Substitutions in a minibinder against archaeal 16S rRNA aminocarboxypropyltransferase

Target sequence: MVAATAPLDLPVRLYVYMLGQDDPSKCTAGKLCRFRLASRVLRARRLPKKVLLLNPRAEAVLAGVDRVYAERWGLAAVDCSWERIGEVAWSRIPGLHRRLPLLLAANPVSYGRLARLSSLEALAAALYILGFKAQAEKLLHLYKWGGSFLTLNREPLEAYSKAETPSEILRAEREFFPVSCFPPKV

Starting binder sequence: MSVEEIKEKLRELIREAREILEKGGKGSRRFARIKQQHLFIKFQYNNPGTRELIEELERVLKEVERQ

Modelled complex:
């Protein structure tokens, strides 16, 4: 039997790398850690060396072929505001770096914005894409707006979850988000 | 992206949604794409110049959903 703070329906170990004294009331990472759905990490070297690391600057996009790494080594997000994302020393963070394919944010700060996901949304999206949908839903249930994330993104999330290769992910991304006509804001 | 480019994309989506309304395909990947692109445009580019077309597309999508 697993410990009372680690329920049996959590097949992927989750980490949130905390970079500093960010305002925890404006990020979802703090709530994930308080509810013991993710482990707080204060030093990058404490992350597993092969963890799947969600990095919006990564060249490689997350795809179903990465499922085995999530199962074995876990999944990590960096707790950082989008205004400060350029200050992150990504090259010093271990792991297999992956960006998420495009999705719409549902959190109140960035509602409807392309790619402006909270840490909770990023982890839930990754879990959903990799086939751990029940765990993704558990994260989203921490907030009343969490169900809106699935509603806003149902079609692309389903398509991404059926894609095994990066090429299949990229094809679905272009299909649902025609960014050549609507470039994302930097 | 200019308002005119967004409007042209919306007209294309409206034509496609009306084809689905007439010929069926509510559960198709094509319809899923149209729905998601509508939401994307609605949240990113809703302004006085695009609003009428965004609302027209929404009405057609709702009619398809009633099938």
């Amino acid at each position: 039997m697993v410990a009372a703070t680690a329920p049996l329906d959590l097949p992927v170990r989750l980490y949130v790398y905390m970079l500093g004294q960010d305002d925890p009331s404006k990020c979802t990472a703090g709530k994930l850690c308080r509810f013991r759905l993710a482990s707080r990490v204060l030093r990058a070297r404490r992350l597993p060396k092969k963890v799947l690391l969600l990095n919006p600057r990564a060249e490689a996009v997350l795809a179903g072929v990465d499922r085995v790494y999530a199962e074995r080594w876990g999944l990590a997000a960096v707790d950082c505001s989008w205004e400060r994302i350029g200050e992150v020393a990504w090259s010093r963070i271990p792991g297999l770096h992956r960006r998420l394919p495009l999705l719409l944010a549902a959190n109140p700060v960035s509602y409807g914005r392309l790619a402006r996901l909270s840490s909770l949304e990023a982890l839930a999206a990754a879990l959903y894409i990799l086939g751990f949908k029940a765990q993704a839903e558990k994260l989203l249930h921490l907030y009343k707006w969490g169900g809106s994330f699935l509603t806003l993104n149902r079609e692309p999330l389903e398509a991404y979850s059926k894609a095994e290769t990066p090429s299949e992910i990229l094809r679905a991304e272009r299909e649902f988000f025609p960014v050549s006509c609507f470039p994302p804001k930097v | 992206m200019s308002v005119e480019e967004i409007k042209e994309k919306l007209r294309e989506l409206i034509r496609e949604a009306r084809e689905i309304l007439e010929k069926g395909g509510k559960g198709s990947r094509r319809f899923a794409r149209i729905k998601q692109q509508h939401l994307f445009i609605k949240f990113q580019y809703n302004n006085p110049g695009t609003r009428e077309l965004i609302e027209e597309l929404e009405r057609v999508l709702k009619e398809v959903e009633r099938q």

The site on the target, an archaeal 16S rRNA aminocarboxypropyltransferase, spans helices and loops. It combines nonpolar residues, including Leu114, Leu152, Phe176, Phe177 and Pro178, with the acidic Glu155 and Glu175. The 67-residue binder meets it mainly through its second helix, and every residue numbered above 100 here belongs to the target.

All structures and outcomes come from computational prediction, with no measurement of binding. Each round builds on the running best, initially the starting design, and is compared with it.

1. What does Gln37His do in the binder's second helix? It is predicted to improve binding. Glutamine hydrogen-bonds to the backbone of target Glu175 and rests against Pro178. Histidine preserves these contacts and also meets Phe176, probably because its flat ring offers a packing surface as well as polar nitrogens. His37 is carried forward.

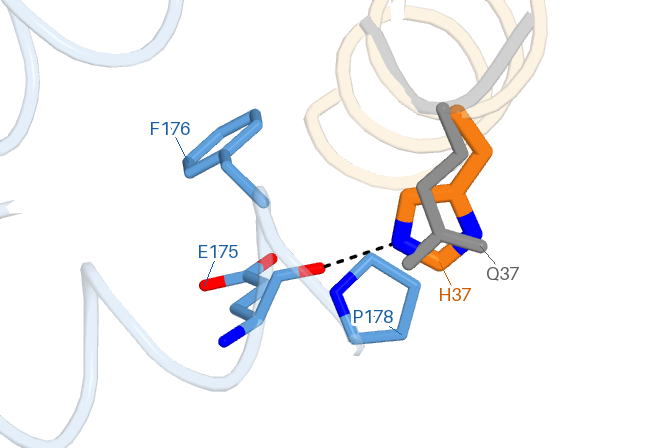
Gln37His, with the old side chain in gray, the new one in orange, and target Glu175, Phe176 and Pro178 in blue. In every panel, a dashed line is a polar contact in that particular model; the text follows the consensus of the predictions, so the two can differ.

2. How does Leu39Arg, on the same helix, fare? Predicted binding is far weaker. Leucine only grazes target Leu104 and Leu152, whereas arginine packs against them, hydrogen-bonds to the Leu152 backbone and forms a salt bridge with Glu155. Binder Gln36, however, loses its own bond to that backbone, suggesting that arginine displaces a more valuable interaction. Leu39 stays.

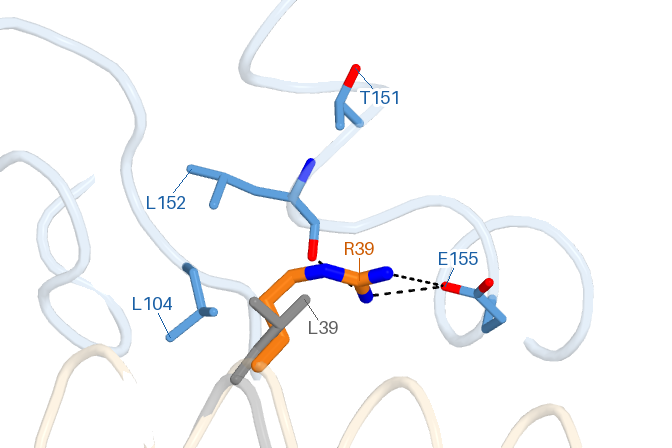
Leu39Arg beside target Leu104, Thr151, Leu152 and Glu155.

3. What follows from Phe43Thr/Tyr45Val/Asn47Gln, in the second helix and the loop after it? The set is expected to reduce affinity. Phe43 lies against target Tyr111, Gly112 and Leu152, while threonine merely brushes Leu104 and Gly112. Val45 still meets Phe182 but lacks tyrosine's contact with Lys185 and its hydrogen bonds to the Phe182 and Pro183 backbone. Position 47 loses a faint touch on Lys185, and Gln36 loses its bond to Leu152, although Leu39 gains packing there. The smaller side chains may be responsible, but this round cannot apportion the loss. None is kept.

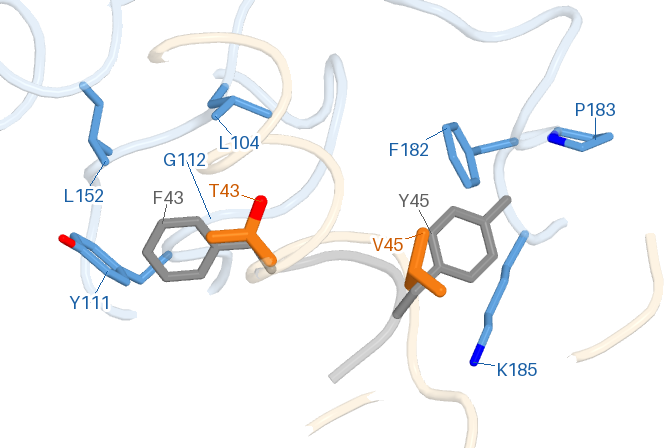
Phe43Thr/Tyr45Val near target Tyr111, Gly112, Leu152, Phe182 and Lys185.

4. What is the effect of Phe40Val in the second helix? The design is predicted to bind more tightly. Valine retains phenylalanine's contacts with target Phe177 and Pro178, gives up Leu114, Val179 and Phe182, and picks up Leu104. Elsewhere, binder Arg33 reaches Phe176 and Gln44 reaches Leu114, so a smaller nonpolar residue may let the helix settle better. Val40 joins the running best.

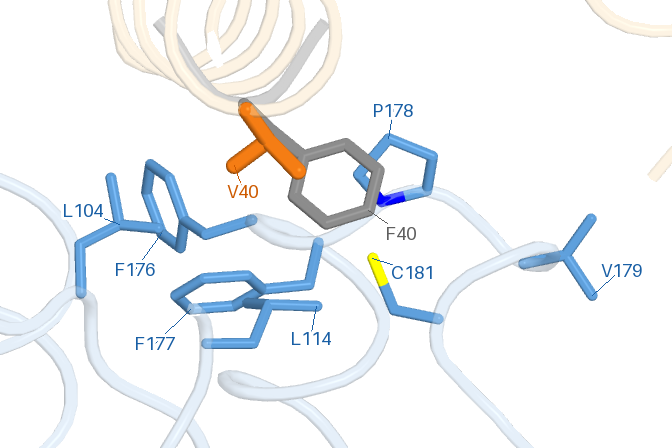
Phe40Val among target Leu104, Leu114, Phe177, Pro178 and Val179.

5. How does the binder respond to His37Arg? The substitution is predicted to impair binding severely. In the running best, histidine touches target Phe176, Phe177 and Pro178 while bonding to the Glu175 backbone. Arginine keeps that bond and also bonds to the Arg174 backbone, but packs only against Pro178, which binder Val40 no longer contacts. Extra hydrogen bonding apparently cannot replace the lost packing, and His37 remains.

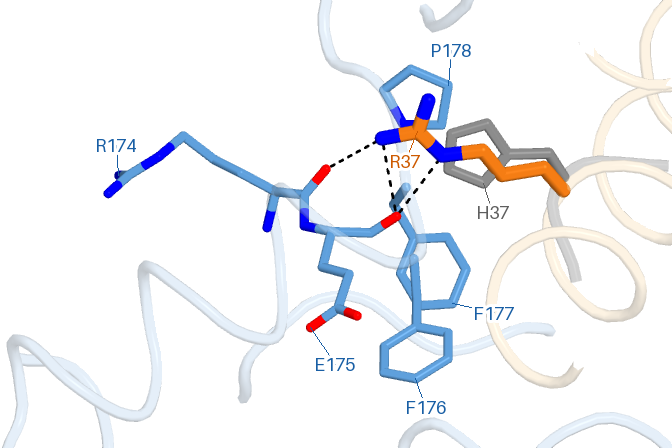
His37Arg alongside the target stretch from Arg174 to Pro178.

6. What about His37Lys? Predicted binding is again much weaker. Of histidine's contacts, lysine retains only target Pro178, and binder Arg29 also loses its packing against Glu175 and Phe176. A flexible cation seems a poor substitute for the ring, even near an acidic residue. The running best is unchanged.

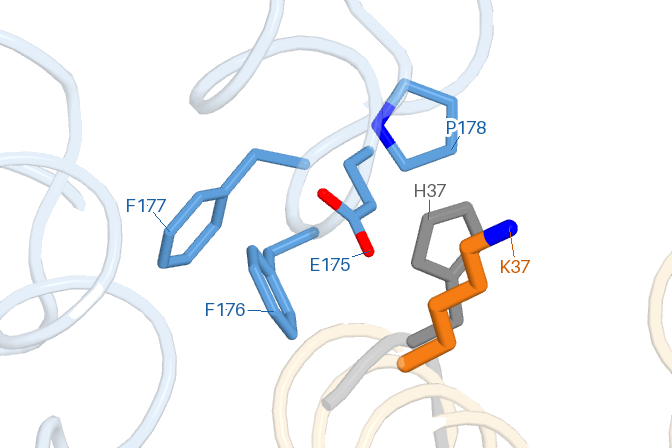
His37Lys with target Glu175, Phe176, Phe177 and Pro178.

7. What comes of Val3Ser/Ile41Tyr/Gln44Asn, across the first and second helices? Together they are expected to enhance affinity. Position 3 has no lasting target contact in either form. Tyr41 rests on target Pro178, which isoleucine only skimmed. Asn44 preserves glutamine's bond to the Gly112 backbone and its packing against Leu114, adding a bond to the Leu114 backbone and contact with Arg113. The shorter amide may suit this target loop, though no substitution can be credited alone. All three are carried forward.

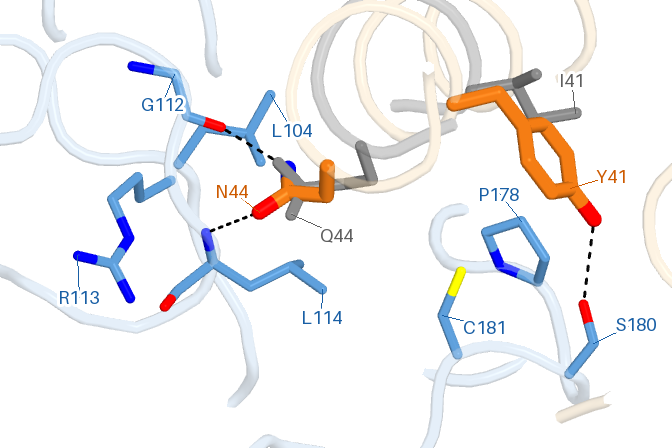
Ile41Tyr/Gln44Asn near target Gly112, Arg113, Leu114 and Pro178.

8. How does Val40Leu compare with the running best? It is predicted to be strongly deleterious. Leucine meets target Leu114, Phe177 and Pro178, as valine now does, but loses Cys181, and binder Tyr41 comes away from Pro178. Taken with round 4, this suggests that the space suits a compact side chain better than a longer one. Val40 stays.

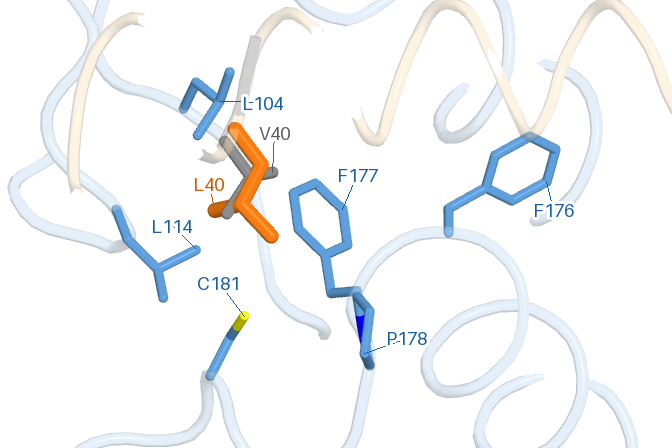
Val40Leu amid target Leu114, Phe177, Pro178 and Cys181.

9. What happens with Gln36Tyr in the second helix? The design is predicted to bind more weakly. Tyrosine keeps glutamine's bond to the target Leu152 backbone and its packing against Pro156 and Phe176. It also reaches Leu104, Asn153 and Phe177 and hydrogen-bonds to Glu155. Yet binder His37 loses its Glu175 bond and Phe176 contact, and Val40 loses Cys181. The bulky ring appears to gain at its neighbors' expense, and Gln36 is retained.

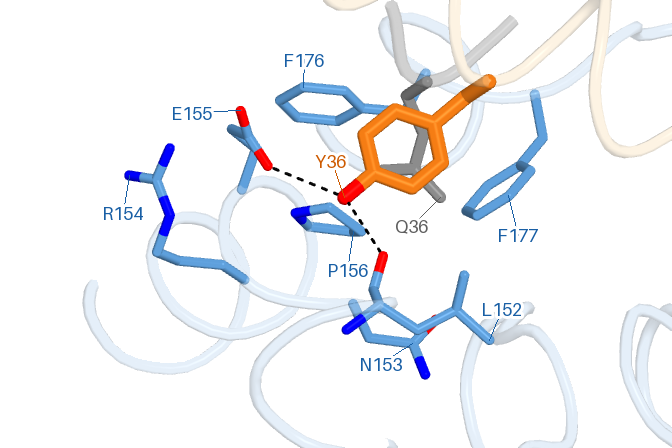
Gln36Tyr beside target Leu152, Asn153, Glu155, Pro156, Phe176 and Phe177.

10. What does Asn44Trp do at the end of the second helix? It is expected to reduce affinity sharply. Asparagine's bonds to the target Gly112 and Leu114 backbone disappear, along with its packing against Arg113 and Leu114. Tryptophan makes only glancing contact with Cys181, and the binder shifts on the target. The large indole probably cannot fit where the small amide sits. Asn44 stays.

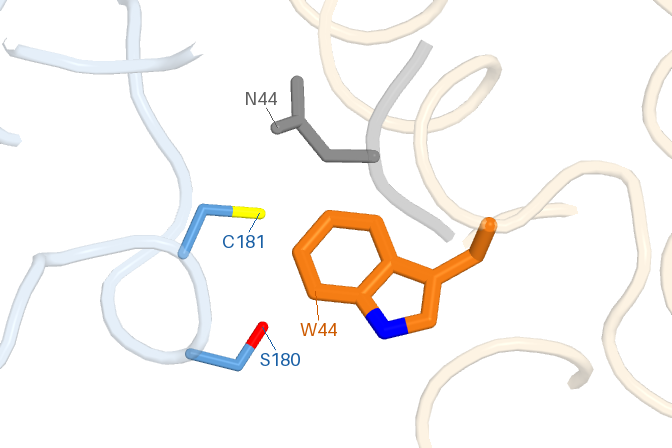
Asn44Trp near target Ser180 and Cys181, with the old binder overlaid on the new pose.

11. How does Leu61Ile, in the third helix, turn out? It is predicted to be beneficial. Neither side chain has sustained contact with the target. Elsewhere, binder Met1 gains target Val179, Val40 trades Cys181 for Leu104, and Tyr45 trades Cys181 for Ser180. An adjustment within the binder is plausible, but the contacts give no clear explanation. Ile61 enters the running best.

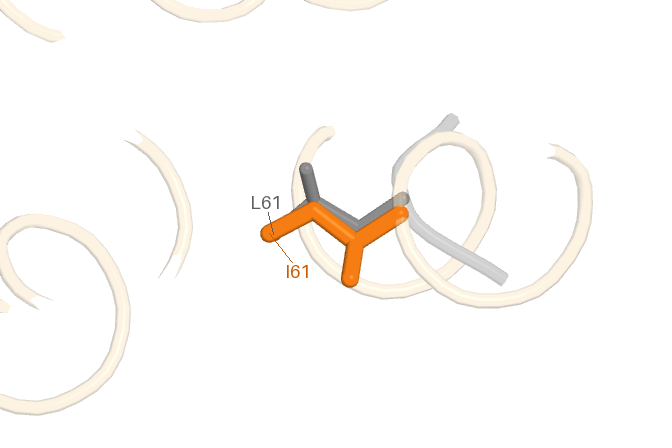
Leu61Ile, with no target residue near enough to be drawn.

12. What results from His37Asn/Val40Phe/Tyr41Ile, all in the second helix? Predicted binding is far weaker. Asn37 bonds to the backbone of target Glu175 and Phe176 but lacks histidine's packing against Phe176 and Phe177. Phe40 contacts Leu114 in place of Leu104, and Ile41 loses tyrosine's contact with Pro178. The result agrees with earlier preferences for histidine and valine, though the individual effects cannot be separated. The set is dropped.

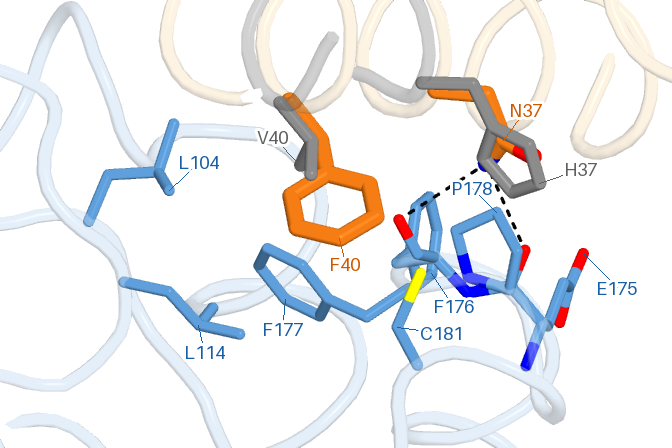
His37Asn/Val40Phe with target Leu104, Leu114 and Glu175 through Pro178.

13. How does the same helix take Ala32Lys/Gln36Leu/Tyr41Leu? The combination is predicted to impair binding greatly. Lys32 touches target Glu155, as alanine does, without forming a salt bridge. Leu36 adds contact with Phe177, but its side chain cannot make glutamine's bond to the Leu152 backbone. Leu41 loses Pro178, and binder Arg29 no longer packs against Glu175 and Phe176. Any of these losses could contribute, and the running best stands.

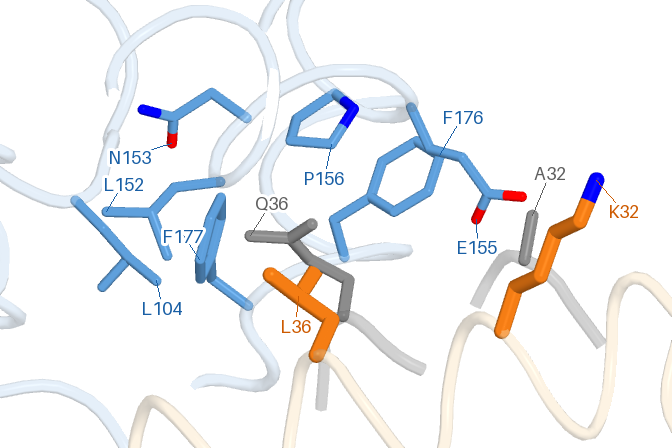
Ala32Lys/Gln36Leu near target Leu152, Glu155, Pro156, Phe176 and Phe177.

14. What is the outcome of His37Tyr? The design is predicted to bind more weakly. Tyrosine reproduces histidine's packing against target Phe176, Phe177 and Pro178 but loses the bond to the Glu175 backbone. The penalty is smaller than with arginine or lysine, suggesting that a ring supplies part of what this position needs and the hydrogen bond adds to it. His37 is kept.

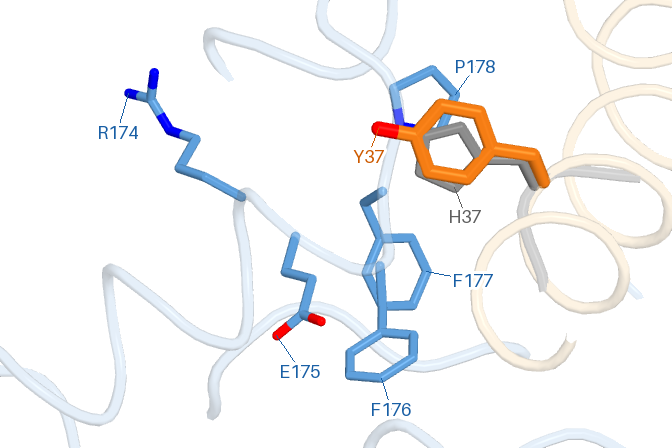
His37Tyr next to target Arg174, Glu175, Phe176, Phe177 and Pro178.

15. What does Arg66Ala do near the end of the third helix? It is predicted to be neutral. Neither arginine nor alanine engages the target steadily, which probably explains why removing the charge matters so little. The running best retains Arg66.

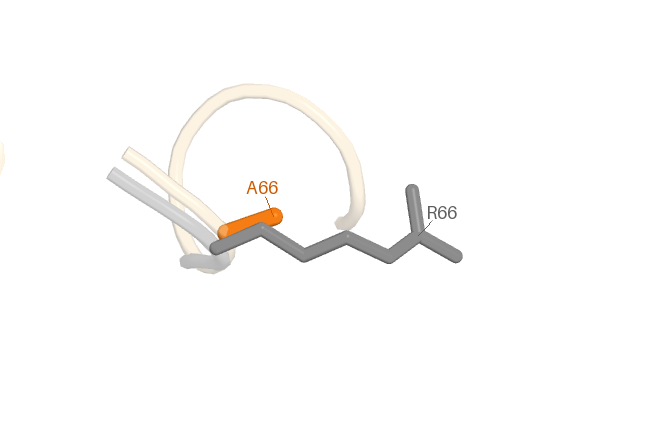
Arg66Ala, with no target residue within drawing distance.

16. How does Phe43Thr fare on its own? It is expected to reduce affinity. Phenylalanine lies against target Tyr111 and Gly112. Threonine stays on Gly112 and hydrogen-bonds to its backbone, but loses Tyr111. The aromatic surface seems worth more than the new bond, even with binder Leu39 gaining contact with Leu104. Phe43 stays.

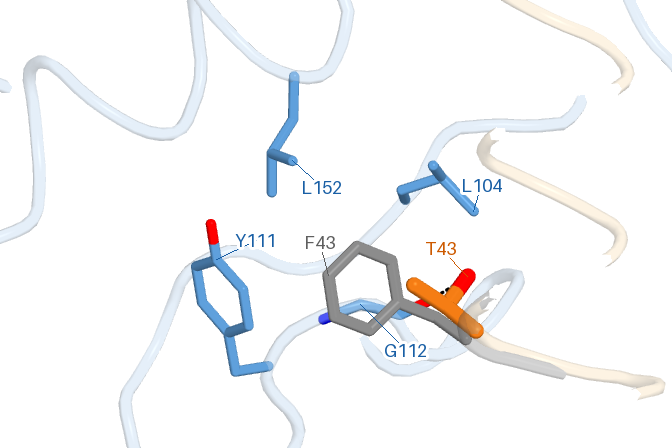
Phe43Thr beside target Leu104, Tyr111, Gly112 and Leu152.

17. What follows from Lys9Arg/Arg33Lys/Val40Leu, in the first and second helices? The set is predicted to be highly deleterious. Position 9 moves its faint contact from target Val179 to Pro178, and Lys33 keeps arginine's Glu175 contact but loses Phe176. Leu40 exchanges Leu104 and Pro178 for Leu114, while binder His37 loses Phe177 and Tyr41 loses Pro178. Val40Leu alone carries a large penalty in round 8, making it a likely contributor. None is adopted.

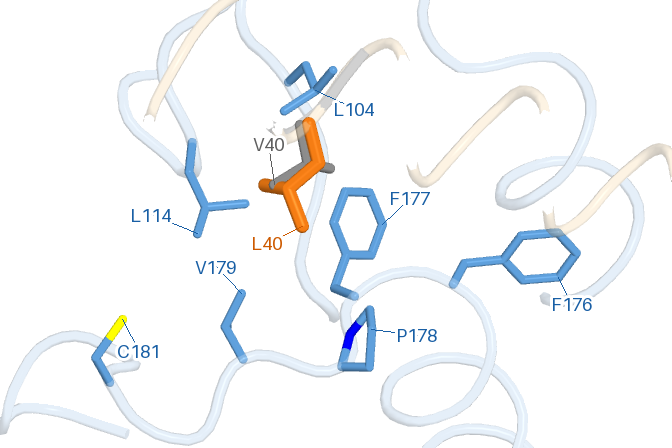
Val40Leu among target Leu104, Leu114, Phe177 and Pro178.

The overall best is the design from round 11, carrying Val3Ser/Gln37His/Phe40Val/Ile41Tyr/Gln44Asn/Leu61Ile. It is predicted to bind far more tightly than the starting design, and its interface is modelled with confidence.

Final binder sequence: MSSEEIKEKLRELIREAREILEKGGKGSRRFARIKQHHLVYKFNYNNPGTRELIEELERVIKEVERQ

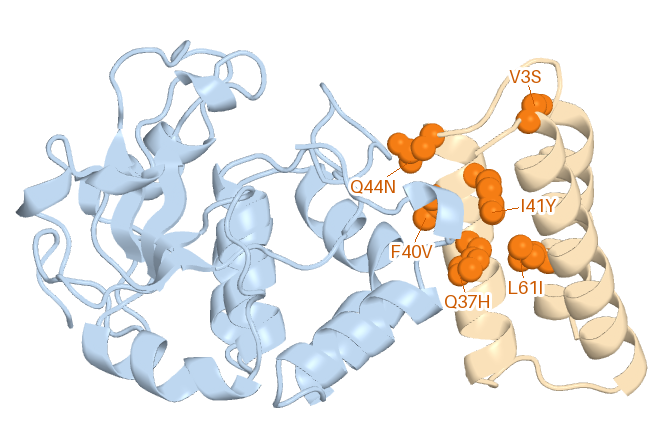
The whole final complex, with the target in pale blue, the binder in pale orange and the side chains that differ from the start as orange spheres.

Against this target, the predictions favor a helix that pairs well-fitted nonpolar packing with hydrogen bonds to the target's backbone. Binder positions 36, 37, 40, 43 and 44 appear to carry the interface. Glutamine is preferred at 36, where it bonds to target Leu152 without disturbing its neighbors. Histidine at 37 combines a ring against Phe176, Phe177 and Pro178 with a bond to Glu175. Position 40 favors compact, nonpolar valine, and position 43 an aromatic ring against Tyr111. At 44, the short amide of asparagine bonds to Gly112 and Leu114, although its advantage over glutamine, like that of Tyr41 over isoleucine, is seen only in combination. Binder Arg29 and Arg33 add contacts around target Glu175 and Phe176.

The predictions disfavor long cations at 37 and arginine at 39, larger side chains at 40, bulky aromatics at 36 and 44, and threonine at 43. More broadly, they argue against adding contacts at one position when its neighbors lose their packing or their hydrogen bonds to the target's backbone.